Interviewer: An arginine on a target loop sits against the antibody's light-chain CDR3, beside a stretch of strands contacted by the heavy chain. The target is a transposase from Mycobacteriaceae, possibly one domain of it, and the binder is an Fv.

The target sequence: MTTTDERHEISQLAESGGWLHRDVDRVDVYQRGANRIRVVWQGADTISGATLYQDDIMTTYTRELATLNGWLKR

The starting design: VH: EVQLVQSGAEVKKPGSSVKVSCKASGGSLKYYAVSWVRQAPGQGLEWMGGILPVLDVINYAQKFQGRVTITADESTSTAYMELSSLRSEDTAVYYCAREADADTLSAIWGQGTLVTVSS VL: NFMLTQPHSVSESPGKTVTISCTRSSGSIGTHHVYWYQQRPGSAPTTVIYRGNKRPSGVPDRFSGSIDSSSNSASLTISGLKTEDEADYYCQSTSSNTIFEVFGGGTKLTVL

The predicted pose of the binder on its target:
């Protein structure tokens, strides 16, 4: 059976990369040092977007899961 | 069901400003990209800008940069679009639209607000 | 920035099939969701296809959507045309790096 729970898979990737995780409703917040990522989920497999903050300043926005994956792998 | 209800039609003079509201009933705007789209008489749909409040993201189409301001008030589930320095070519129906999600499966459009700019 | 190009108008007889194209000028159409909207005169747009090929509840199955990566285009196909399908149709897609939504120029469908 193929899972479509991308939200869970992203959280597993973040954990393996040492990101601290908080969630409130459909928002995930990942923090590692000076880097913060906010992700807004629309269901289990779609995002409205994600933003990357460096030292609390928003620097980058994406609608693509592939880009979000790249941020978490850095 | 979520509905977007916009403020009523407006008649404006050139050089003035207009602020159109878009209230979500039965839901929230906090977690969704909300776009403002206008349609001049006989013309197609033109994206003006959008906001995704929980991510602190606001973007404007280059054509409107400097004249448009888009905001949201999460406590009232209302988005606003203000267009300044109005000209006759700004006469259009202005729509707000909330992006689809897994639960609604389609974008939700407001009913439109006619703004007429005439001297 | 990118553009979505649609034919200006199409026409066909009741009962026949039409296909409306939507070609993306830069960036892959397949990496972003494509939406199709129907707009009748005097009304707000309504969604007939979301996420490239899915129909909202209440949209007849004679409406279908597809993506062709080789031509970098999306298509809306309406089979079994009815006179009530006469409307303007818009495709829409997004940029990957901003909230920047692009509409095609619209296609006027006439059912003769």
């Amino acid at each position: 059976m193929t899972t479509t729970d991308e939200r869970h898979e992203i959280s597993q990737l973040a954990e393996s990369g040492g990101w601290l995780h908080r969630d409130v409703d459909r928002v995930d917040v990942y923090q590692r040092g000076a880097n913060r990522i906010r992700v807004v989920w629309q269901g289990a497999d779609t995002i409205s977007g994600a933003t990357l903050y460096q030292d609390d300043i928003m620097t980058t926005y994406t609608r693509e899961l592939a880009t979000l994956n790249g941020w978490l792998k850095r | 069901e979520v509905q977007l209800v916009q403020s009523g039609a407006e008649v404006k003079k050139p050089g003035s400003s207009v602020k159109v509201s878009c209230k979500a009933s039965g839901g929230s705007l906090k977690y969704y990209a909300v776009s403002w789209v206008r349609q001049a008489p006989g013309q197609g749909l033109e994206w003006m800008g959008g906001i995704l409040p929980v991510l602190d993201v606001i973007n404007y189409a280059q054509k409107f940069q400097g004249r448009v301001t888009i905001t949201a008030d999460e406590s009232t589930s209302t988005a606003y679009m203000e267009l300044s320095s109005l000209r006759s070519e700004d006469t259009a129906v202005y729509y707000c639209a909330r992006e689809a999600d897994a639960d609604t499966l389609s974008a939700i459009w407001g009913q439109g607000t006619l703004v007429t700019v005439s001297s | 920035n990118f553009m979505l190009t649609q034919p200006h108008s199409v026409s066909e007889s009741p009962g026949k099939t039409v296909t409306i194209s939507c070609t993306r000028s830069s960036g892959s159409i397949g990496t972003h969701h494509v939406y199709w909207y129907q707009q009748r005169p005097g009304s707000a747009p309504t969604t007939v296809i979301y996420r490239g090929n899915k129909r909202p509840s209440g949209v007849p199955d004679r409406f279908s959507g597809s993506i062709d990566s080789s031509s970098n285009s999306a298509s809306l196909t309406i089979s079994g045309l009815k006179t009530e399908d006469e409307a303007d149709y818009y495709c829409q897609s997004t940029s990957s790096n901003t909230i920047f939504e692009v509409f095609g120029g619209g296609t006027k469908l006439t059912v003769l």

How should we read the variants?

Designer: All structures and binding effects here are computed, not measured. Numbering is sequential along each chain and follows no antibody scheme. Each variant is compared with the reference, the best design up to that point.

Interviewer: What happens with light-chain T31N/N97Y?

Designer: The pair is predicted to be very harmful. In the reference, the CDR1 threonine only grazes target E64, and the CDR3 asparagine grazes target Y61 and T62. The variant cannot be placed reliably on the target. Tyrosine may be too bulky there, but neither substitution can be blamed individually.

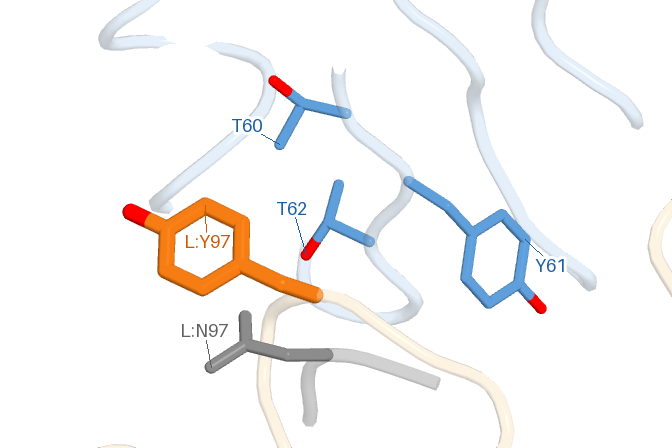
Light-chain N97Y beside target T60, Y61 and T62, with the old side chain gray, the new one orange and target residues blue. Throughout, dashed lines are the polar contacts of just the one model drawn; the description keeps to bonds found in a majority of the models.

Interviewer: And light-chain T94D, in CDR3?

Designer: It is predicted to be harmless, with no real gain, so the reference stays. Threonine rests against target R63, and aspartate turns that contact into a salt bridge. Meanwhile, light-chain H32 loses its hydrogen bond to target E64, and heavy-chain E99 its packing against target S48, which may offset the new charge pair.

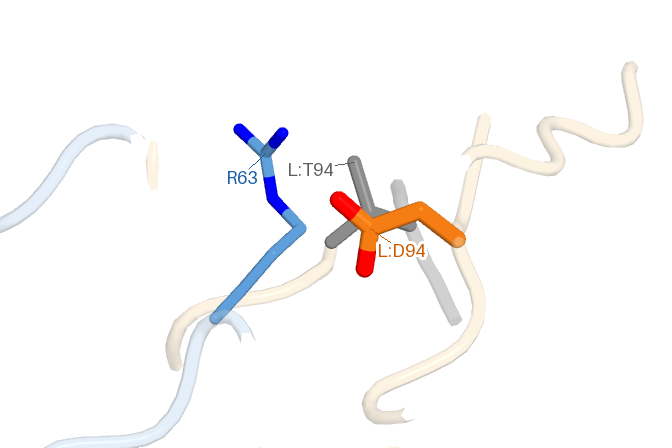
Light-chain T94D beside target R63.

Interviewer: What about heavy-chain Y32L/D101L?

Designer: Very harmful, by prediction. The CDR1 tyrosine hydrogen-bonds to target R26, and both it and the CDR3 aspartate lie against target Q42. Two leucines plausibly suit this polar patch poorly, but there is no trustworthy model of the complex to show how.

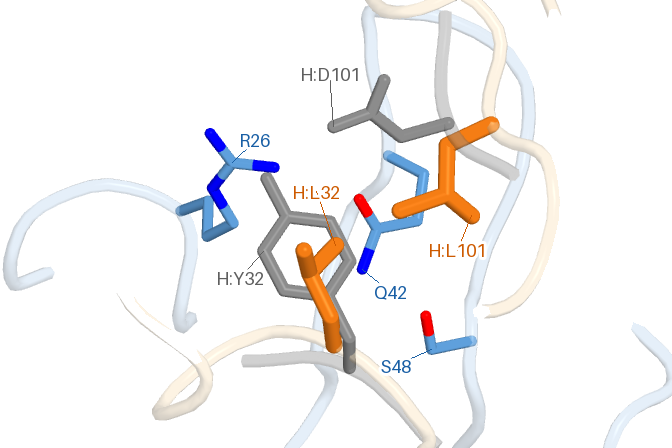
Heavy-chain Y32L/D101L overlaid on the reference pose, with target R26, Q42 and S48.

Interviewer: How does heavy-chain V57I fare?

Designer: It too is predicted to be very harmful. This CDR2 valine sits against target Y61. Isoleucine adds just one carbon, yet the binding arrangement becomes uncertain. The space may be tight, though the contacts don't explain so large an effect.

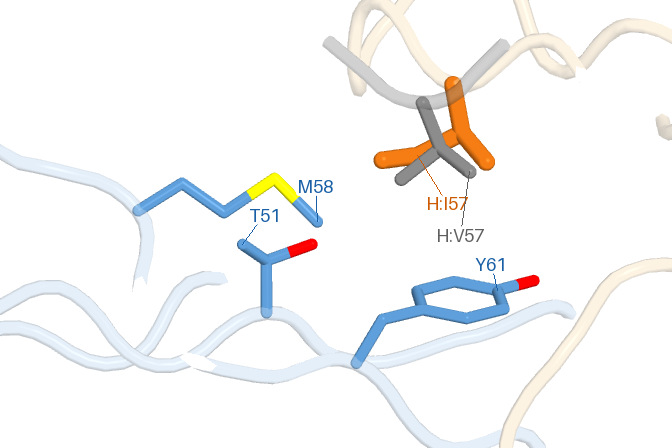
Heavy-chain V57I near target T51, M58 and Y61.

Interviewer: And heavy-chain V54Y, in the same loop?

Designer: The prediction is strongly harmful. Valine covers target V40, and the position makes a backbone hydrogen bond with target R38. With tyrosine, no dependable arrangement emerges, so I can only infer that the ring is hard to fit against these strands.

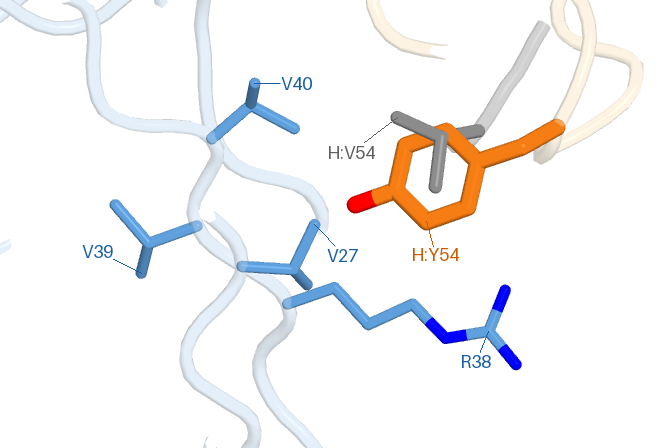
Heavy-chain V54Y overlaid on the reference pose, with target V27, R38, V39 and V40.

Interviewer: What does heavy-chain E99R/D101G do?

Designer: This CDR3 pair is predicted to be severely harmful. The glutamate hydrogen-bonds to target S48 and the aspartate touches target Q42, while the variant's contacts are uncertain. Removing two acids and adding a positive charge near target R26 and R63 could be repulsive, and glycine could loosen the loop. The two effects cannot be separated.

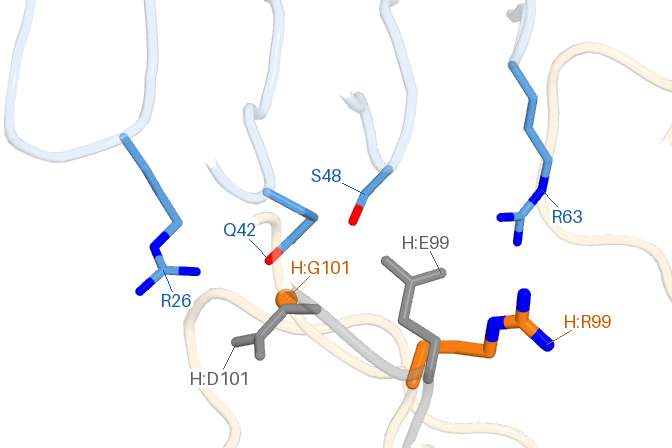
Heavy-chain E99R/D101G overlaid on the reference pose, with target R26, Q42, S48 and R63.

Interviewer: What about heavy-chain L55I?

Designer: It comes out as very harmful in the predictions. This CDR2 leucine nestles among target R38, V40, G49, A50 and T51, with a backbone hydrogen bond to target Y53. Isoleucine has the same size but branches nearer the backbone, which may spoil the fit. The variant has no reliable placement to confirm that.

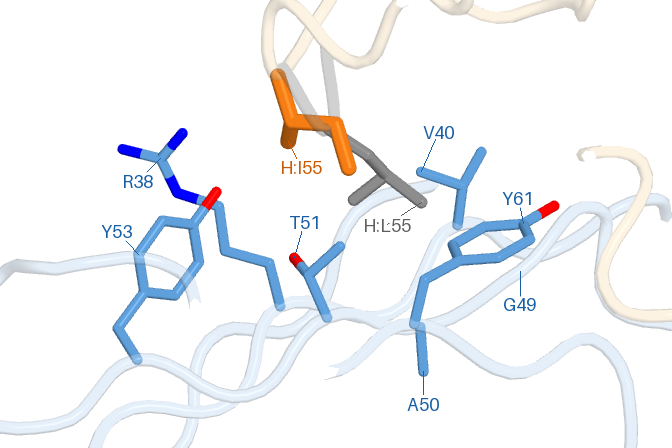
Heavy-chain L55I overlaid on the reference pose, with target R38, V40, G49, A50 and T51.

Interviewer: And heavy-chain A33I, in CDR1?

Designer: That is predicted to be very helpful, and it becomes the reference. Alanine only brushes target R63, whereas isoleucine reaches lightly to target S48 and Y61 as well. Heavy-chain L55 loses contact with target G49, and light-chain H32 loses its hydrogen bond to target E64. The larger side chain probably fills a gap, although such light contacts don't fully account for the gain.

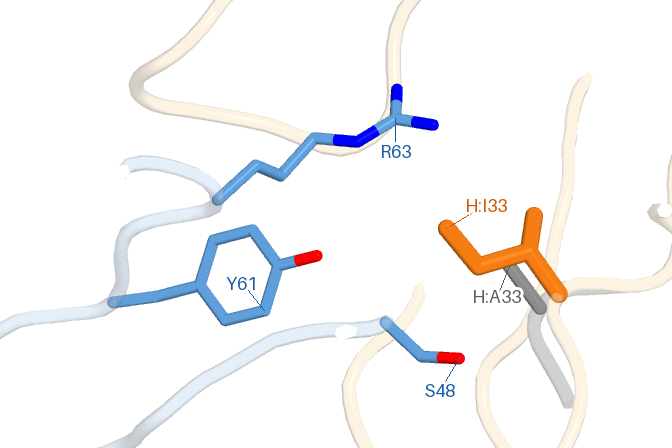
Heavy-chain A33I near target S48, Y61 and R63.

Interviewer: On that reference, how does heavy-chain Y32E/V54Y do?

Designer: It is predicted to be harmful and is not kept. Glutamate forms a salt bridge with target R26 in place of a hydrogen bond, but gives up the ring's packing against target R26 and Q42. The new tyrosine touches target V27 as well as V40, but the backbone hydrogen bond with target R38 disappears. Heavy-chain Y31 also loses contacts, and heavy-chain E99 trades its hydrogen bond to target S48 for a salt bridge with target R63. Either substitution could be responsible.

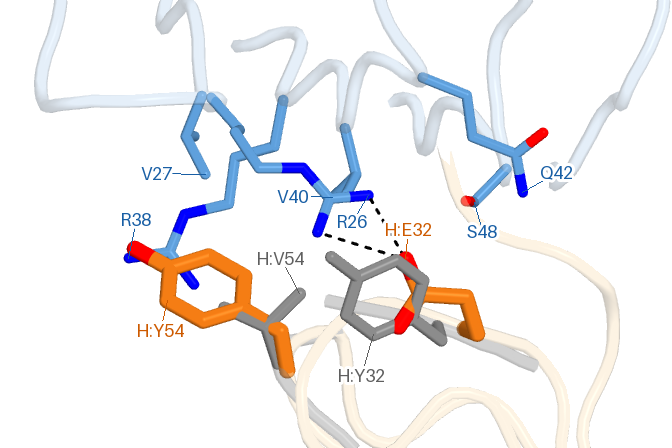
Heavy-chain Y32E/V54Y among target R26, V27, R38, V40 and Q42.

Interviewer: What comes of light-chain S95E?

Designer: The prediction is helpful, so it joins the reference. Like the serine, this CDR3 glutamate hardly reaches target R63, but nearby light-chain N97 gains a hydrogen bond to target T62. The benefit may be indirect, through a loop adjustment or longer-range attraction to the arginine.

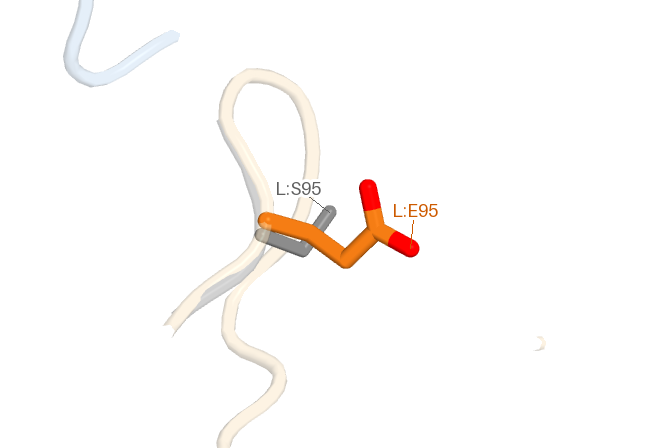
Light-chain S95E, with no target residue close enough to be drawn.

Interviewer: And heavy-chain A100P together with light-chain T94D?

Designer: Together they are predicted to be helpful, and both are carried forward. Proline, like alanine, only skims target Q42, while aspartate again forms a salt bridge with target R63. That arginine also gains a salt bridge from heavy-chain E99 and packing from heavy-chain I33, and heavy-chain V54 reaches target V27. Proline may steady the heavy-chain CDR3. However, the aspartate's neutral result came in a different background, so neither substitution gets sole credit.

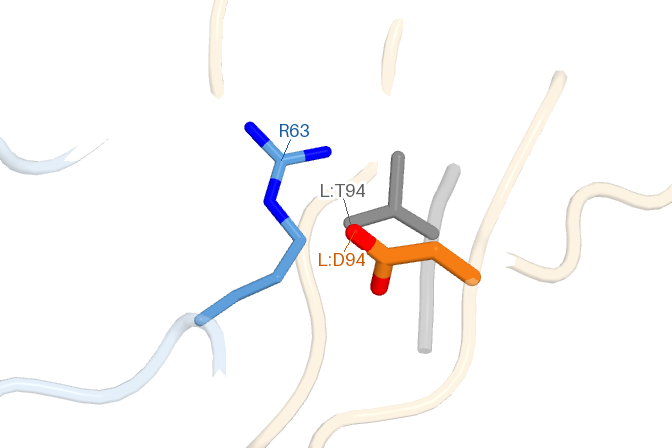
Light-chain T94D next to target R63.

Interviewer: What about heavy-chain Y32F?

Designer: Harmless but no better, according to the prediction, so tyrosine stays. Phenylalanine loses the hydrogen bond to target R26 while still lying against target R26 and Q42, and heavy-chain V54 slips off target V27. This suggests that the hydroxyl is dispensable when the ring remains.

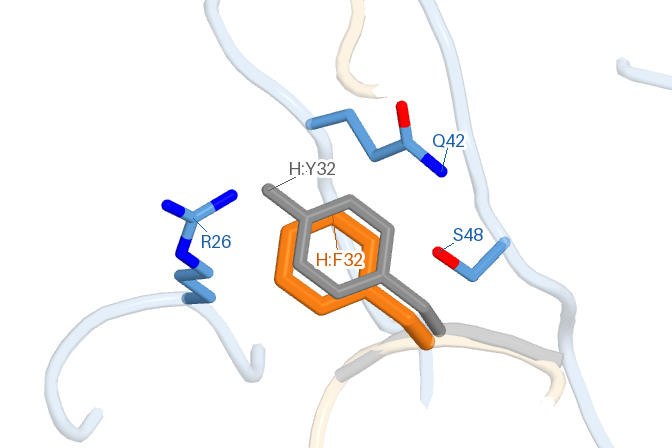
Heavy-chain Y32F beside target R26, Q42 and S48.

Interviewer: How does heavy-chain L55F compare?

Designer: It is predicted to be harmful. Phenylalanine keeps leucine's contacts with target R38, V40 and T51 and adds target V27 and V39, but leaves target A50. Heavy-chain V54 loses target V27, and heavy-chain A102 loses its backbone hydrogen bond with target Q42. The ring seems to gain its reach at the expense of the fit elsewhere.

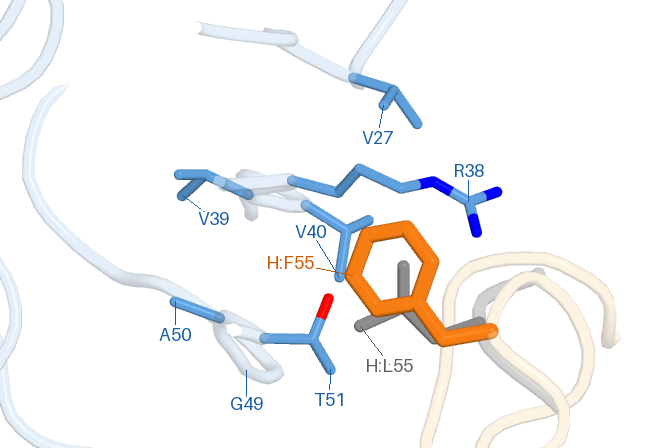
Heavy-chain L55F among target V27, R38, V39, V40, A50 and T51.

Interviewer: And heavy-chain L52W?

Designer: A strongly harmful effect is predicted. This CDR2 leucine rests on target S48, and tryptophan spreads further, onto target V40, G49, Y61 and R63. Heavy-chain Y31 then loses its packing against target V40 and its backbone hydrogen bond with target S48, and heavy-chain I33 loses target R63. The large ring probably displaces useful neighbours.

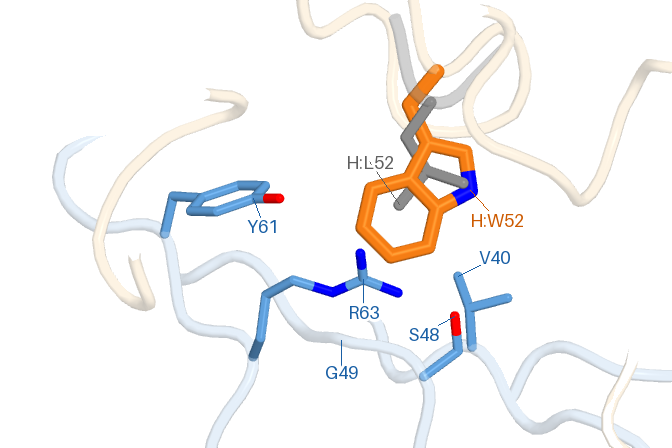
Heavy-chain L52W among target V40, S48, G49, Y61 and R63.

Interviewer: What happens with heavy-chain V54E?

Designer: It is predicted to be harmless, about level with the reference, which keeps valine. Glutamate still lies against target V27 and V40, and a salt bridge with target R38 replaces the backbone hydrogen bond. Heavy-chain L55 and light-chain D94 gain some packing, but heavy-chain I33 and E99 lose their contacts with target R63. The gains and losses appear to cancel.

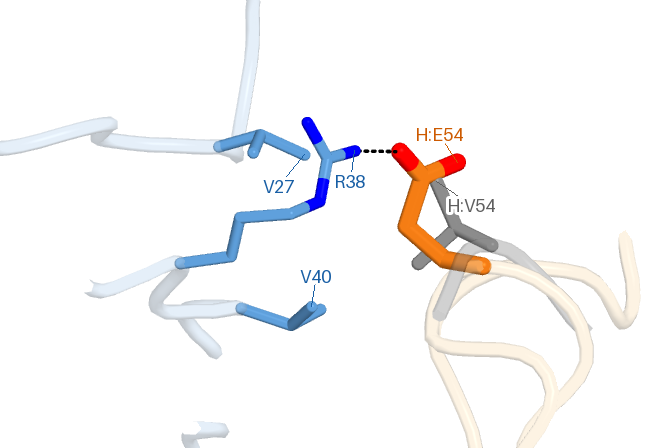
Heavy-chain V54E beside target V27, R38 and V40.

Interviewer: And heavy-chain A102L, in CDR3?

Designer: The predictions rate it harmful. Alanine touches target T46 and makes a backbone hydrogen bond with target Q42. Leucine touches both but loses that bond, and heavy-chain V54 loses target V27. A small side chain may be what lets the backbone come close enough.

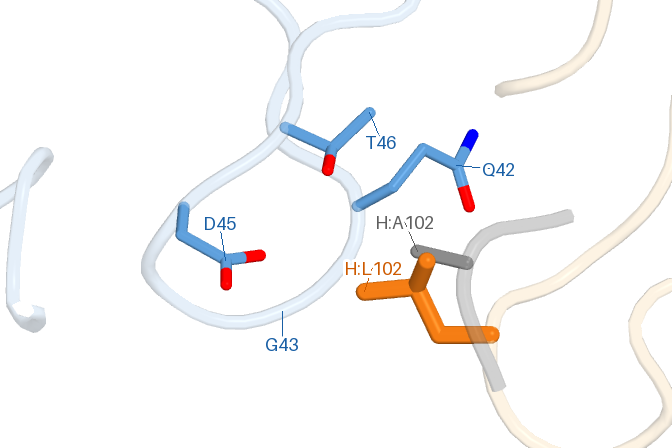
Heavy-chain A102L near target Q42, G43, D45 and T46.

Interviewer: What does heavy-chain L55Q do?

Designer: It is predicted to be harmful. Glutamine hydrogen-bonds to target R38 and T51, but of leucine's packing against target R38, V40, A50 and T51, only the valine contact survives. Heavy-chain I33 also loses target R63. An amide must shed water to enter an interface, and the new bonds presumably don't repay that cost and the lost packing.

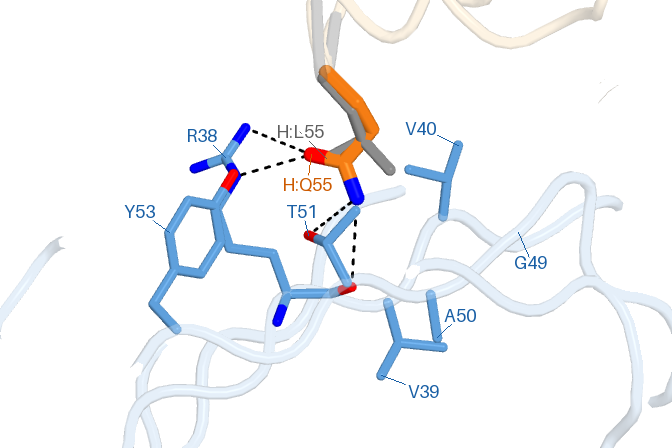
Heavy-chain L55Q among target R38, V40, A50 and T51.

Interviewer: How about heavy-chain E99Y?

Designer: That substitution is predicted to be very harmful. Glutamate hydrogen-bonds to target Q42 and S48 and pairs with target R63, while tyrosine merely grazes the arginine. Heavy-chain A102 loses its backbone bond with target Q42 too. New contacts from heavy-chain Y31 and P100 and light-chain D94 apparently cannot replace that polar network.

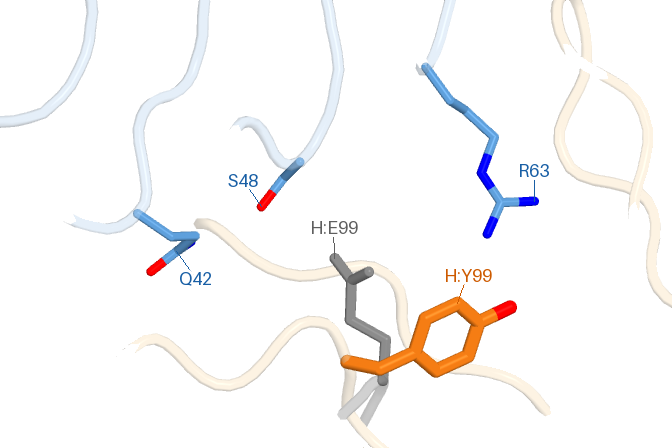
Heavy-chain E99Y near target Q42, S48 and R63.

Interviewer: Which design ranks best overall?

Designer: The one carrying heavy-chain A33I/A100P and light-chain T94D/S95E. It is predicted to be far better than the start, and its interface is modelled with confidence.

Its sequence: VH: EVQLVQSGAEVKKPGSSVKVSCKASGGSLKYYIVSWVRQAPGQGLEWMGGILPVLDVINYAQKFQGRVTITADESTSTAYMELSSLRSEDTAVYYCAREPDADTLSAIWGQGTLVTVSS VL: NFMLTQPHSVSESPGKTVTISCTRSSGSIGTHHVYWYQQRPGSAPTTVIYRGNKRPSGVPDRFSGSIDSSSNSASLTISGLKTEDEADYYCQSDESNTIFEVFGGGTKLTVL

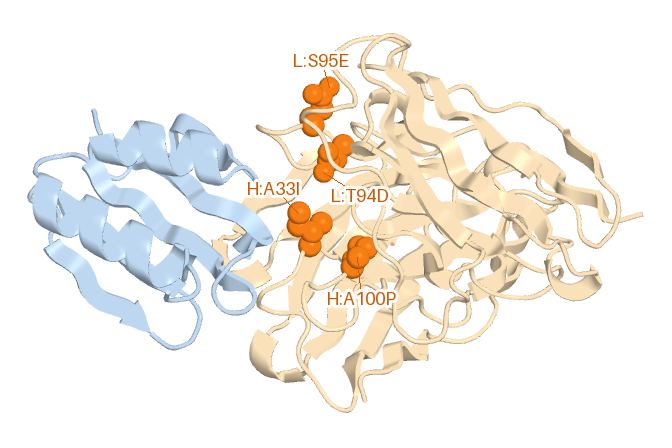
The whole final complex, with the target pale blue, the binder pale orange, and heavy-chain A33I/A100P and light-chain T94D/S95E as orange spheres.

Interviewer: So what does this target want from a binder?

Designer: The predictions favor surrounding target R63 with acids at heavy-chain 99 and light-chain 94, and with isoleucine at heavy-chain 33. They also favor glutamate nearby at light-chain 95, and proline at heavy-chain 100, though its only support comes in combination with light-chain D94. Light-chain S96 and N97 hold the same target loop through hydrogen bonds.

Across the strands, they favor closely fitted aliphatic side chains: leucine at heavy-chain 52 and 55, and valine at heavy-chain 57. Heavy-chain 54 accepts valine or glutamate. Around target R26, the models place heavy-chain Y31 and either tyrosine or phenylalanine at heavy-chain 32, while alanine at heavy-chain 102 keeps the backbone bonded to target Q42.

They disfavor aromatic rings at heavy-chain 52, 54, 55 and 99, isoleucine at heavy-chain 55 or 57, and glutamine at heavy-chain 55. Extra contacts at one position tend to bring no predicted benefit when they cost the neighbouring residues theirs.